Q: The target is a nuclear transport factor 2 family protein from Micrococcales: MRSTREVLESHLAHRKAGDLEADLAENYQDDVALVSWGEGTGRGKDEIRRRAEVLSSYLGEGAFAYEEVLVEGEVGMLRWTGRAPEVAVRDGVDSFVVRDGLIVAQTIYYSVQETGSGRHRG

The starting design is a 79-residue minibinder: SSYEARDEQAFRIPSISVRYIDRQARDRGLSPAERRKLRRRARALLRFLDAFPVSSSRFERRKASLMRRLQRALARLSQ

Computed backbone of the complex, before any changes:
Amino acid sequence: MRSTREVLESHLAHRKAGDLEADLAENYQDDVALVSWGEGTGRGKDEIRRRAEVLSSYLGEGAFAYEEVLVEGEVGMLRWTGRAPEVAVRDGVDSFVVRDGLIVAQTIYYSVQETGSGRHRG
Amino acid sequence: SSYEARDEQAFRIPSISVRYIDRQARDRGLSPAERRKLRRRARALLRFLDAFPVSSSRFERRKASLMRRLQRALARLSQ
Repeated sequence: MRSTREVLESHLAHRKAGDLEADLAENYQDDVALVSWGEGTGRGKDEIRRRAEVLSSYLGEGAFAYEEVLVEGEVGMLRWTGRAPEVAVRDGVDSFVVRDGLIVAQTIYYSVQETGSGRHRG
Repeated sequence: SSYEARDEQAFRIPSISVRYIDRQARDRGLSPAERRKLRRRARALLRFLDAFPVSSSRFERRKASLMRRLQRALARLSQ
């Protein structure tokens, strides 16, 4: 049985490699609970796919930096940032609950800030 | 209301990105790779906007307007 840290490190490795489907297959329970600021609540891997698409539409592929993973028992926290020409996420945070070697719940908070490149010059 | 506040917040970032993509779509100097990247972003934003439930006719009109701008930008990027 994988530890919480092993699951979350696998999750990060797959996301850094751009392989969402491998991450979902290996690391997530089918009925995972999702709670995010702005997007609300949901369940399941299809919700993860949709939310990843939304975030990618804001920031583009390969725009994320994953900074720190903290783990205590079943609980993990991941800090991240993201950057696109017109917007940035300076303080993204995910939290996770891991049981039986799978992510069973994930919370997501981030705020998006407009950069100079995104502002209308007219 | 809290529904209006939610919708206002949810449309803020898409609005910024739509403006940016629209501006970039008019840049005749974009490389093929840059154009492909912008098309992917525009399609993803269209899917997001199309699926987002809105709380009022005002936000329905804002959603439709943003989608039309993206559709026009996507057409330019696909030339």

What is the site like?

A: Target Val54, Tyr58, Val87 and Val112 offer nonpolar surface among the acidic Glu53, Glu61, Glu86 and Glu114. Every structure and binding outcome here is computed, not measured. Changes are always in the binder, and the partners they touch belong to the target.

Q: Arg19 and Arg40 form salt bridges with target Glu114 and Glu61. How does binding shift with leucine in place of Arg19 and lysine in place of Arg40?

A: Predicted binding hardly shifts, so the start remains the baseline. Leu19 has no lasting contact and Lys40 only grazes Glu61, suggesting neither bridge is essential.

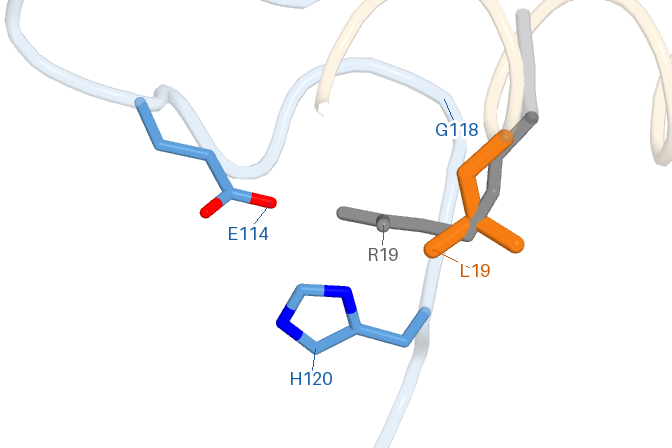
Leucine in place of Arg19, with the old side chain gray, the new one orange, and target residues, including Glu114, blue. The close-ups each come from a single predicted structure, whose polar contacts are dashed; the text goes by what most predictions agree on, which may be fewer bonds.

Q: Ile16 rests on target Val87 and Glu114, and Phe48 on Val54. Arg41 hydrogen-bonds to the Ser57 and Tyr58 backbone and pairs with Glu86. Evaluate phenylalanine in place of Ile16, isoleucine in place of Arg41 and tyrosine in place of Phe48.

A: Predicted affinity decreases, and no reliable pose emerges. Isoleucine cannot supply Arg41's polar bonds, which may contribute.

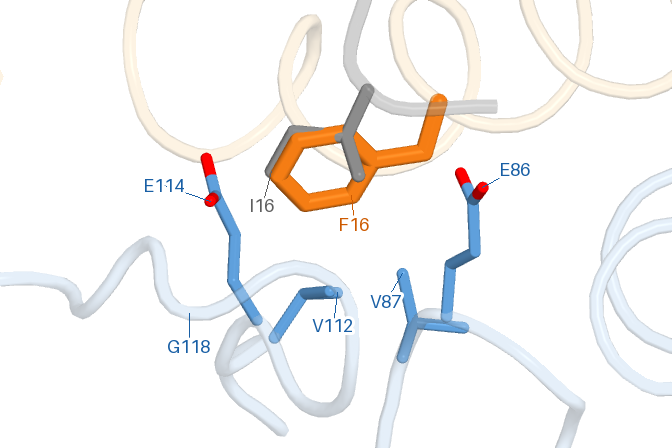
Phenylalanine in place of Ile16, with target Val87 and Glu114.

Q: Ile13 lies against target Tyr58 and Val112. What would you expect from methionine in place of Ile13 and leucine in place of Arg41?

A: Expect weaker binding, likely. The pose is uncertain, but losing Arg41's bonds is again a suspect.

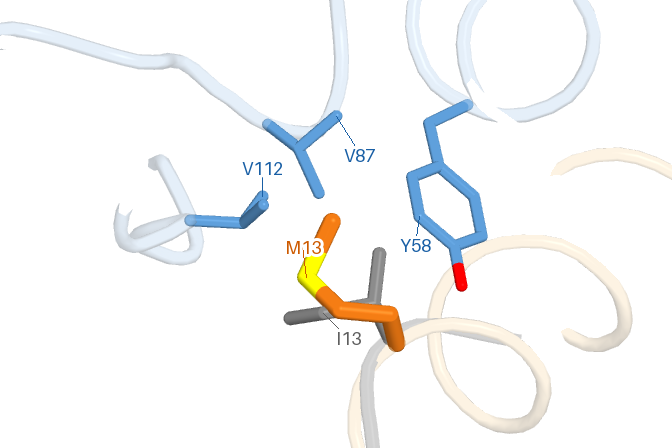
Methionine in place of Ile13, overlaid on the baseline pose, with target Tyr58 and Val112.

Q: Leu45 brushes target Ser57 and Tyr58. Does binding shift with glutamine in place of Leu45 and arginine in place of Ile16?

A: It shifts downward in the prediction, with no dependable pose. Glutamine may be too polar for Leu45's surroundings, though either change could be responsible.

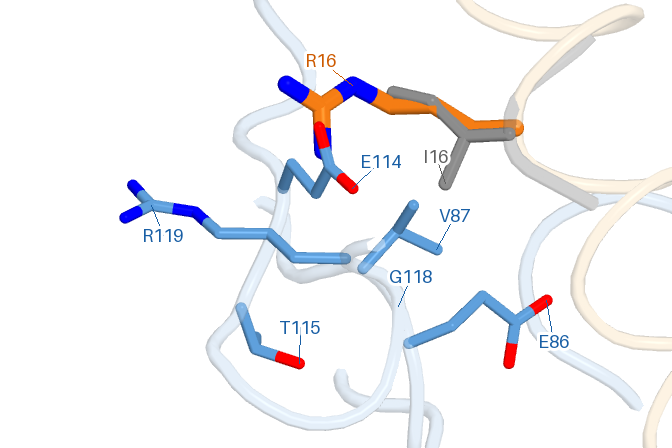
Arginine in place of Ile16, overlaid on the baseline pose, with target Glu86 and Glu114.

Q: Evaluate tyrosine in place of Arg19, the partner of target Glu114, with histidine in place of Leu45.

A: Computed affinity decreases, and the placement is unclear. Since Arg19 seemed dispensable earlier, losing nonpolar Leu45 is the likelier cause.

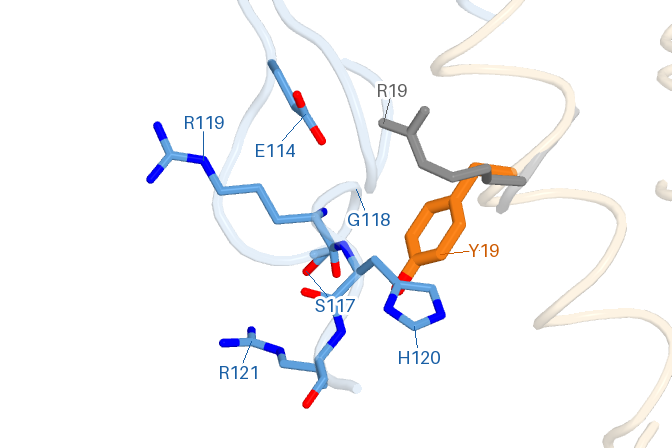
Tyrosine in place of Arg19, overlaid on the baseline pose, with target Glu114.

Q: Ala10 has no stable partner, and Ser17 hydrogen-bonds to target Glu86. What about valine in place of Ala10, methionine in place of Ile13 and proline in place of Ser17?

A: Expect roughly unchanged binding. Proline usually strains a helix, and without a trustworthy pose this tolerance goes unexplained.

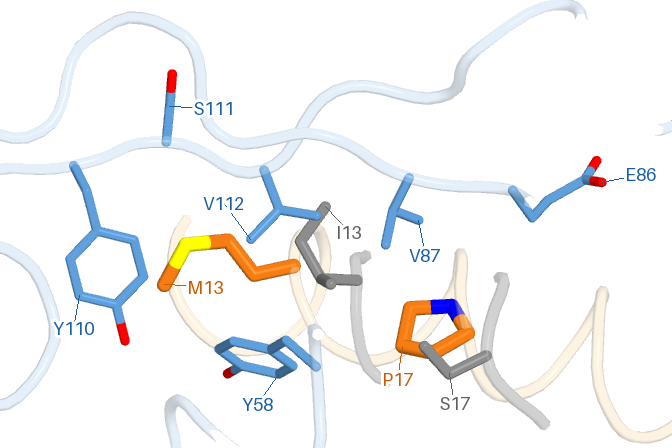
Methionine in place of Ile13 and proline in place of Ser17, with target Tyr58 and Glu86.

Q: Does binding shift with leucine in place of both Arg40 and Phe48, which meet target Glu61 and Val54?

A: Not appreciably, as modelled. The binder repositions, Leu40 loses Glu61, and Leu48 touches Val54, Ser57 and Tyr58. An aromatic ring seems optional there.

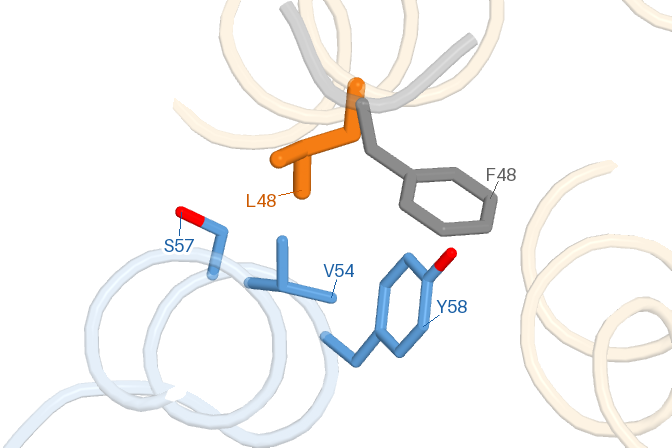
Leucine in place of Phe48, with target Val54, Ser57 and Tyr58.

Q: Arg23 hydrogen-bonds to the backbone of target Ser117. Evaluate glutamate in place of Arg23, threonine in place of Ile13 and asparagine in place of Ser17.

A: Predicted affinity decreases. The pose is unresolved, but this acidic site may repel an added glutamate.

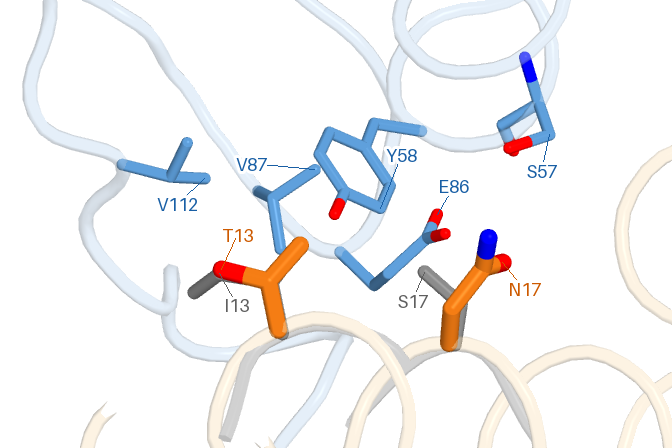
Threonine in place of Ile13 and asparagine in place of Ser17, overlaid on the baseline pose, with target Tyr58 and Glu86.

Q: What would you expect from phenylalanine in place of Ile13 and methionine in place of Arg41, both neighbors of target Tyr58?

A: Expect weaker binding, so the start is still the baseline. No convincing pose appears, but methionine lacks Arg41's charge and hydrogen-bond donors, a plausible cost.

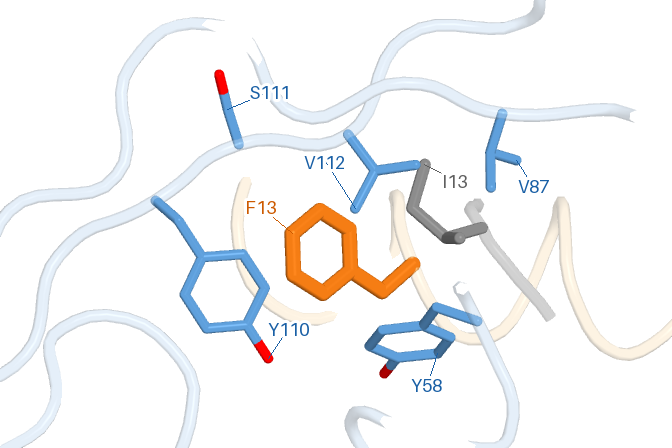
Phenylalanine in place of Ile13, with target Tyr58 and Val112.

Q: Ser2 has no regular contact, Ile16 meets target Val87 and Glu114, and Ser17 meets Glu86. How does binding shift with glutamine in place of Ser2, lysine in place of Ile16 and isoleucine in place of Ser17?

A: Predicted binding shifts upward, and this mutant becomes the baseline. In an altered pose, Lys16 forms salt bridges with Glu86 and Glu114, Ile17 lies on Tyr58 and Val87, and Gln2 stays free. Matching both charge and nonpolar surface probably outweighs the bridges that binder Arg19 and Arg41 lose.

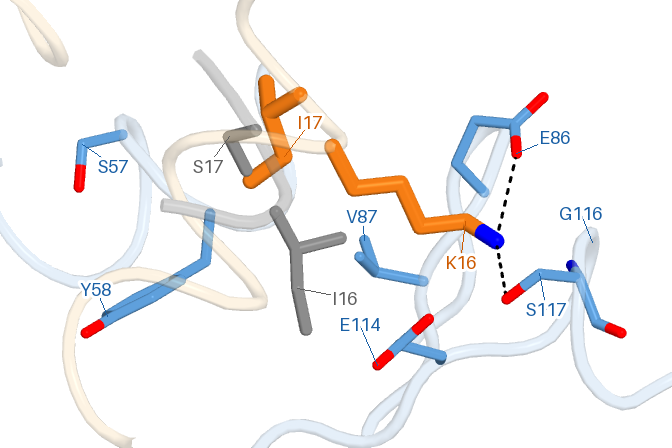
Lysine in place of Ile16 and isoleucine in place of Ser17, with target Tyr58, Glu86, Val87 and Glu114.

Q: Ile13 now touches target Tyr58, Gln113 and Glu114, while Ala10 and Glu34 lack steady partners. Evaluate isoleucine in place of Ala10, asparagine in place of Ile13 and aspartate in place of Glu34.

A: Modelled affinity increases, and all three carry forward. The pose moves, with Asn13 fitting against Tyr58, Ser111 and Val112 and hydrogen-bonding to the Val112 backbone. Ile10 skims Gly38, and Asp34 stays unengaged. The amide may suit that exposed backbone, but its effect isn't isolated.

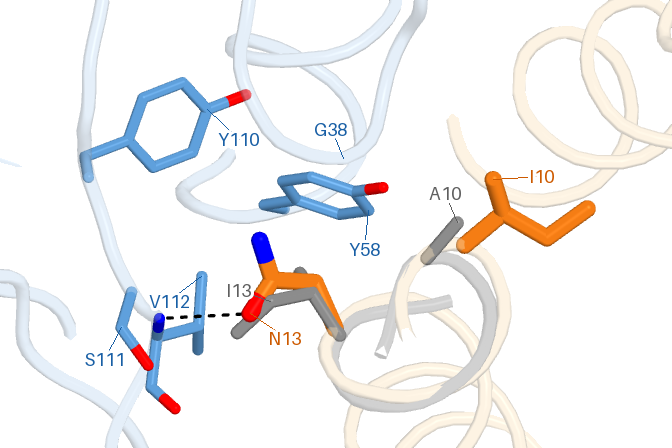
Asparagine in place of Ile13 and isoleucine in place of Ala10, the old binder overlaid on the new pose, with target Gly38, Tyr58 and Val112.

Q: Arg23 now pairs with target Glu86, and Arg41 still bonds to the Ser57 and Tyr58 backbone. What about alanine in place of Arg23 and lysine in place of Arg41?

A: Expect much weaker binding. No pose is reliable, but alanine cannot form a salt bridge, and lysine may not reproduce arginine's forked hydrogen bonding.

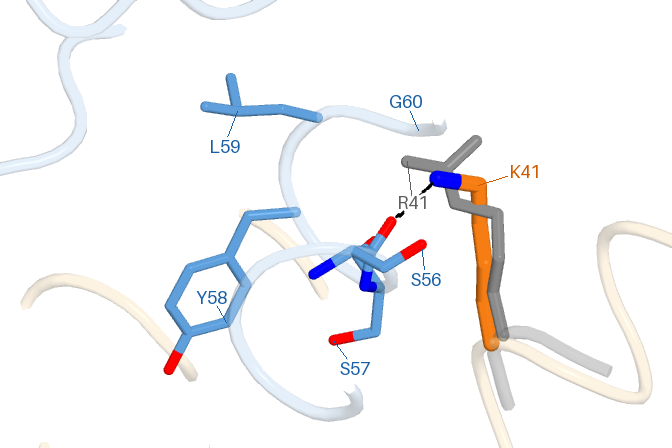
Lysine in place of Arg41, with target Ser57 and Tyr58.

Q: Arg19 again pairs with target Glu114, and Arg47 with Glu53. Does binding shift with lysine in place of Arg19 and tyrosine in place of Arg47?

A: It is predicted to shift downward. Lys19 keeps its bridge while Tyr47 loses contact, which points to the missing Glu53 pairing.

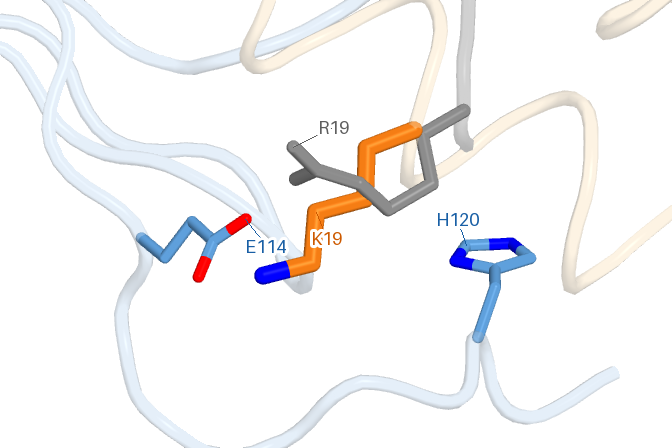
Lysine in place of Arg19, with target Glu114 and His120.

Q: Pro14 sits against target Tyr58. Evaluate asparagine in place of Pro14, tyrosine in place of Arg41 and leucine in place of Arg47.

A: Computed affinity decreases sharply, leaving no credible pose. Removing both arginines probably sacrifices backbone bonds and charge attraction together.

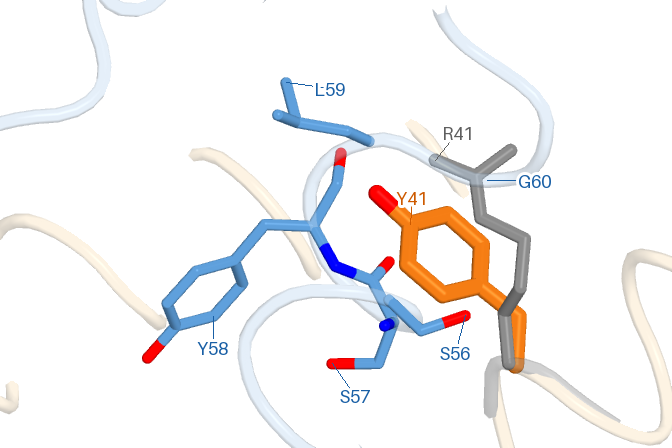
Tyrosine in place of Arg41, overlaid on the baseline pose, with target Ser57 and Tyr58.

Q: Asn13 bonds to target Val112, Tyr20 touches Glu86, and Phe48 touches Glu39 and Val54. What would you expect from aspartate in place of Asn13, methionine in place of Tyr20 and tyrosine in place of Phe48?

A: Expect weaker binding, likely. All three keep their contacts, which therefore explain little, though binder Gln9 loses a hydrogen bond to target Trp37. Aspartate's charge may be unwelcome here.

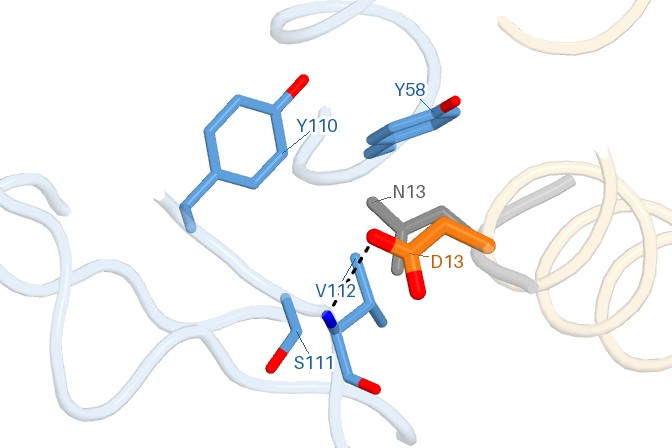
Aspartate in place of Asn13, with target Tyr58 and Val112.

Q: Arg12 just reaches target Ser111, and Pro14 meets Tyr58. How does binding shift with tyrosine in place of Arg12 and leucine in place of Pro14?

A: Predicted binding shifts far upward, giving a new baseline. Tyr12 has no lasting contact and Leu14 lies on Tyr58. The binder resettles, its Gln2 bonding to target Thr41 as Asn13 loses its Val112 bond. Leucine may steady the first helix better than proline, though the changes aren't separated.

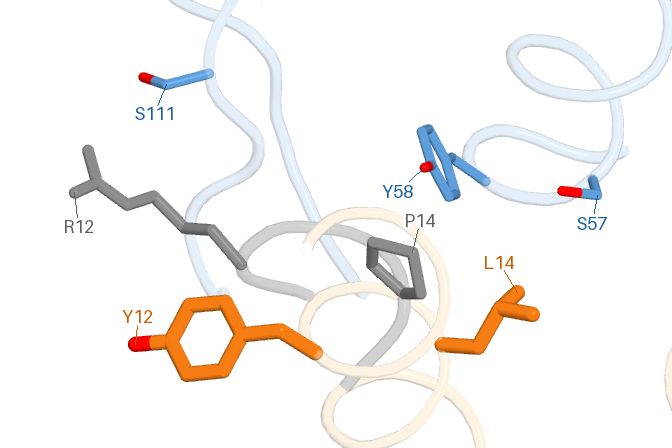
Leucine in place of Pro14 and tyrosine in place of Arg12, with target Ser57, Tyr58 and Ser111.

Q: Phe11 has no consistent partner, and Phe52, in a loop, grazes target Val54. Evaluate leucine in place of Phe11 and tyrosine in place of Phe52.

A: Predicted affinity increases, and both are kept. Neither holds the target, so the effect may be indirect: binder Arg6 gains a backbone hydrogen bond with target Gly38, and Leu14 reaches Ser57.

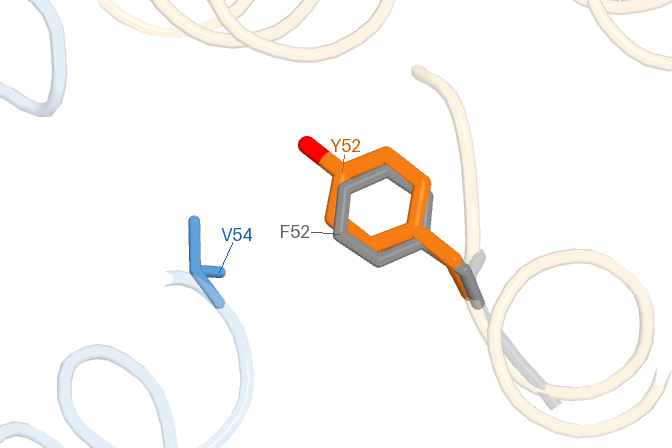
Tyrosine in place of Phe52, with target Val54.

Q: Which design is best overall?

A: That last mutant, which has a confidently modelled interface and is predicted to bind far better than the start: SQYEARDEQILYNLSKIVRYIDRQARDRGLSPADRRKLRRRARALLRFLDAYPVSSSRFERRKASLMRRLQRALARLSQ

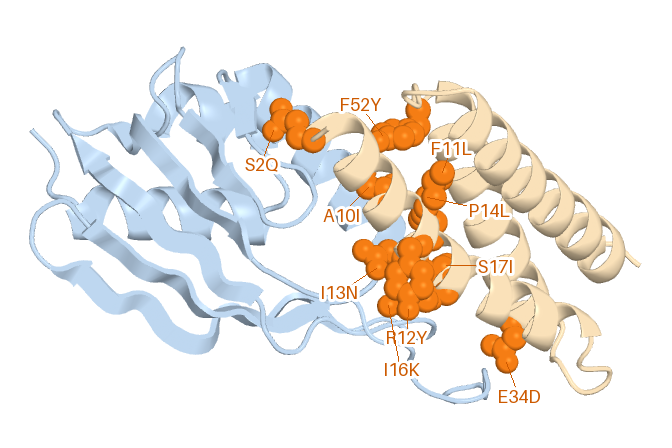
The final complex, target pale blue and binder pale orange, with side chains that differ from the start as orange spheres.

Q: What does this target want from a binder?

A: On the first helix, the predictions favor nonpolar Ile10, Leu14 and Ile17 over target Val54, Tyr58 and Val87, with neutral, polar Asn13 hydrogen-bonding to Tyr58. Positive Lys16 and Arg19 sit by target Glu114, and Tyr20 covers Pro85 and Glu86.

On the second helix, they favor Arg41 for the target's Ser57 and Tyr58 backbone and Glu86, with nonpolar side chains at 45 and 48. Arg40 seems replaceable.

They discourage replacing Arg41 or Arg47, making position 45 polar, or adding acidic residues at 13 or 23. Every mutant combines changes, so each single-position preference remains an inference.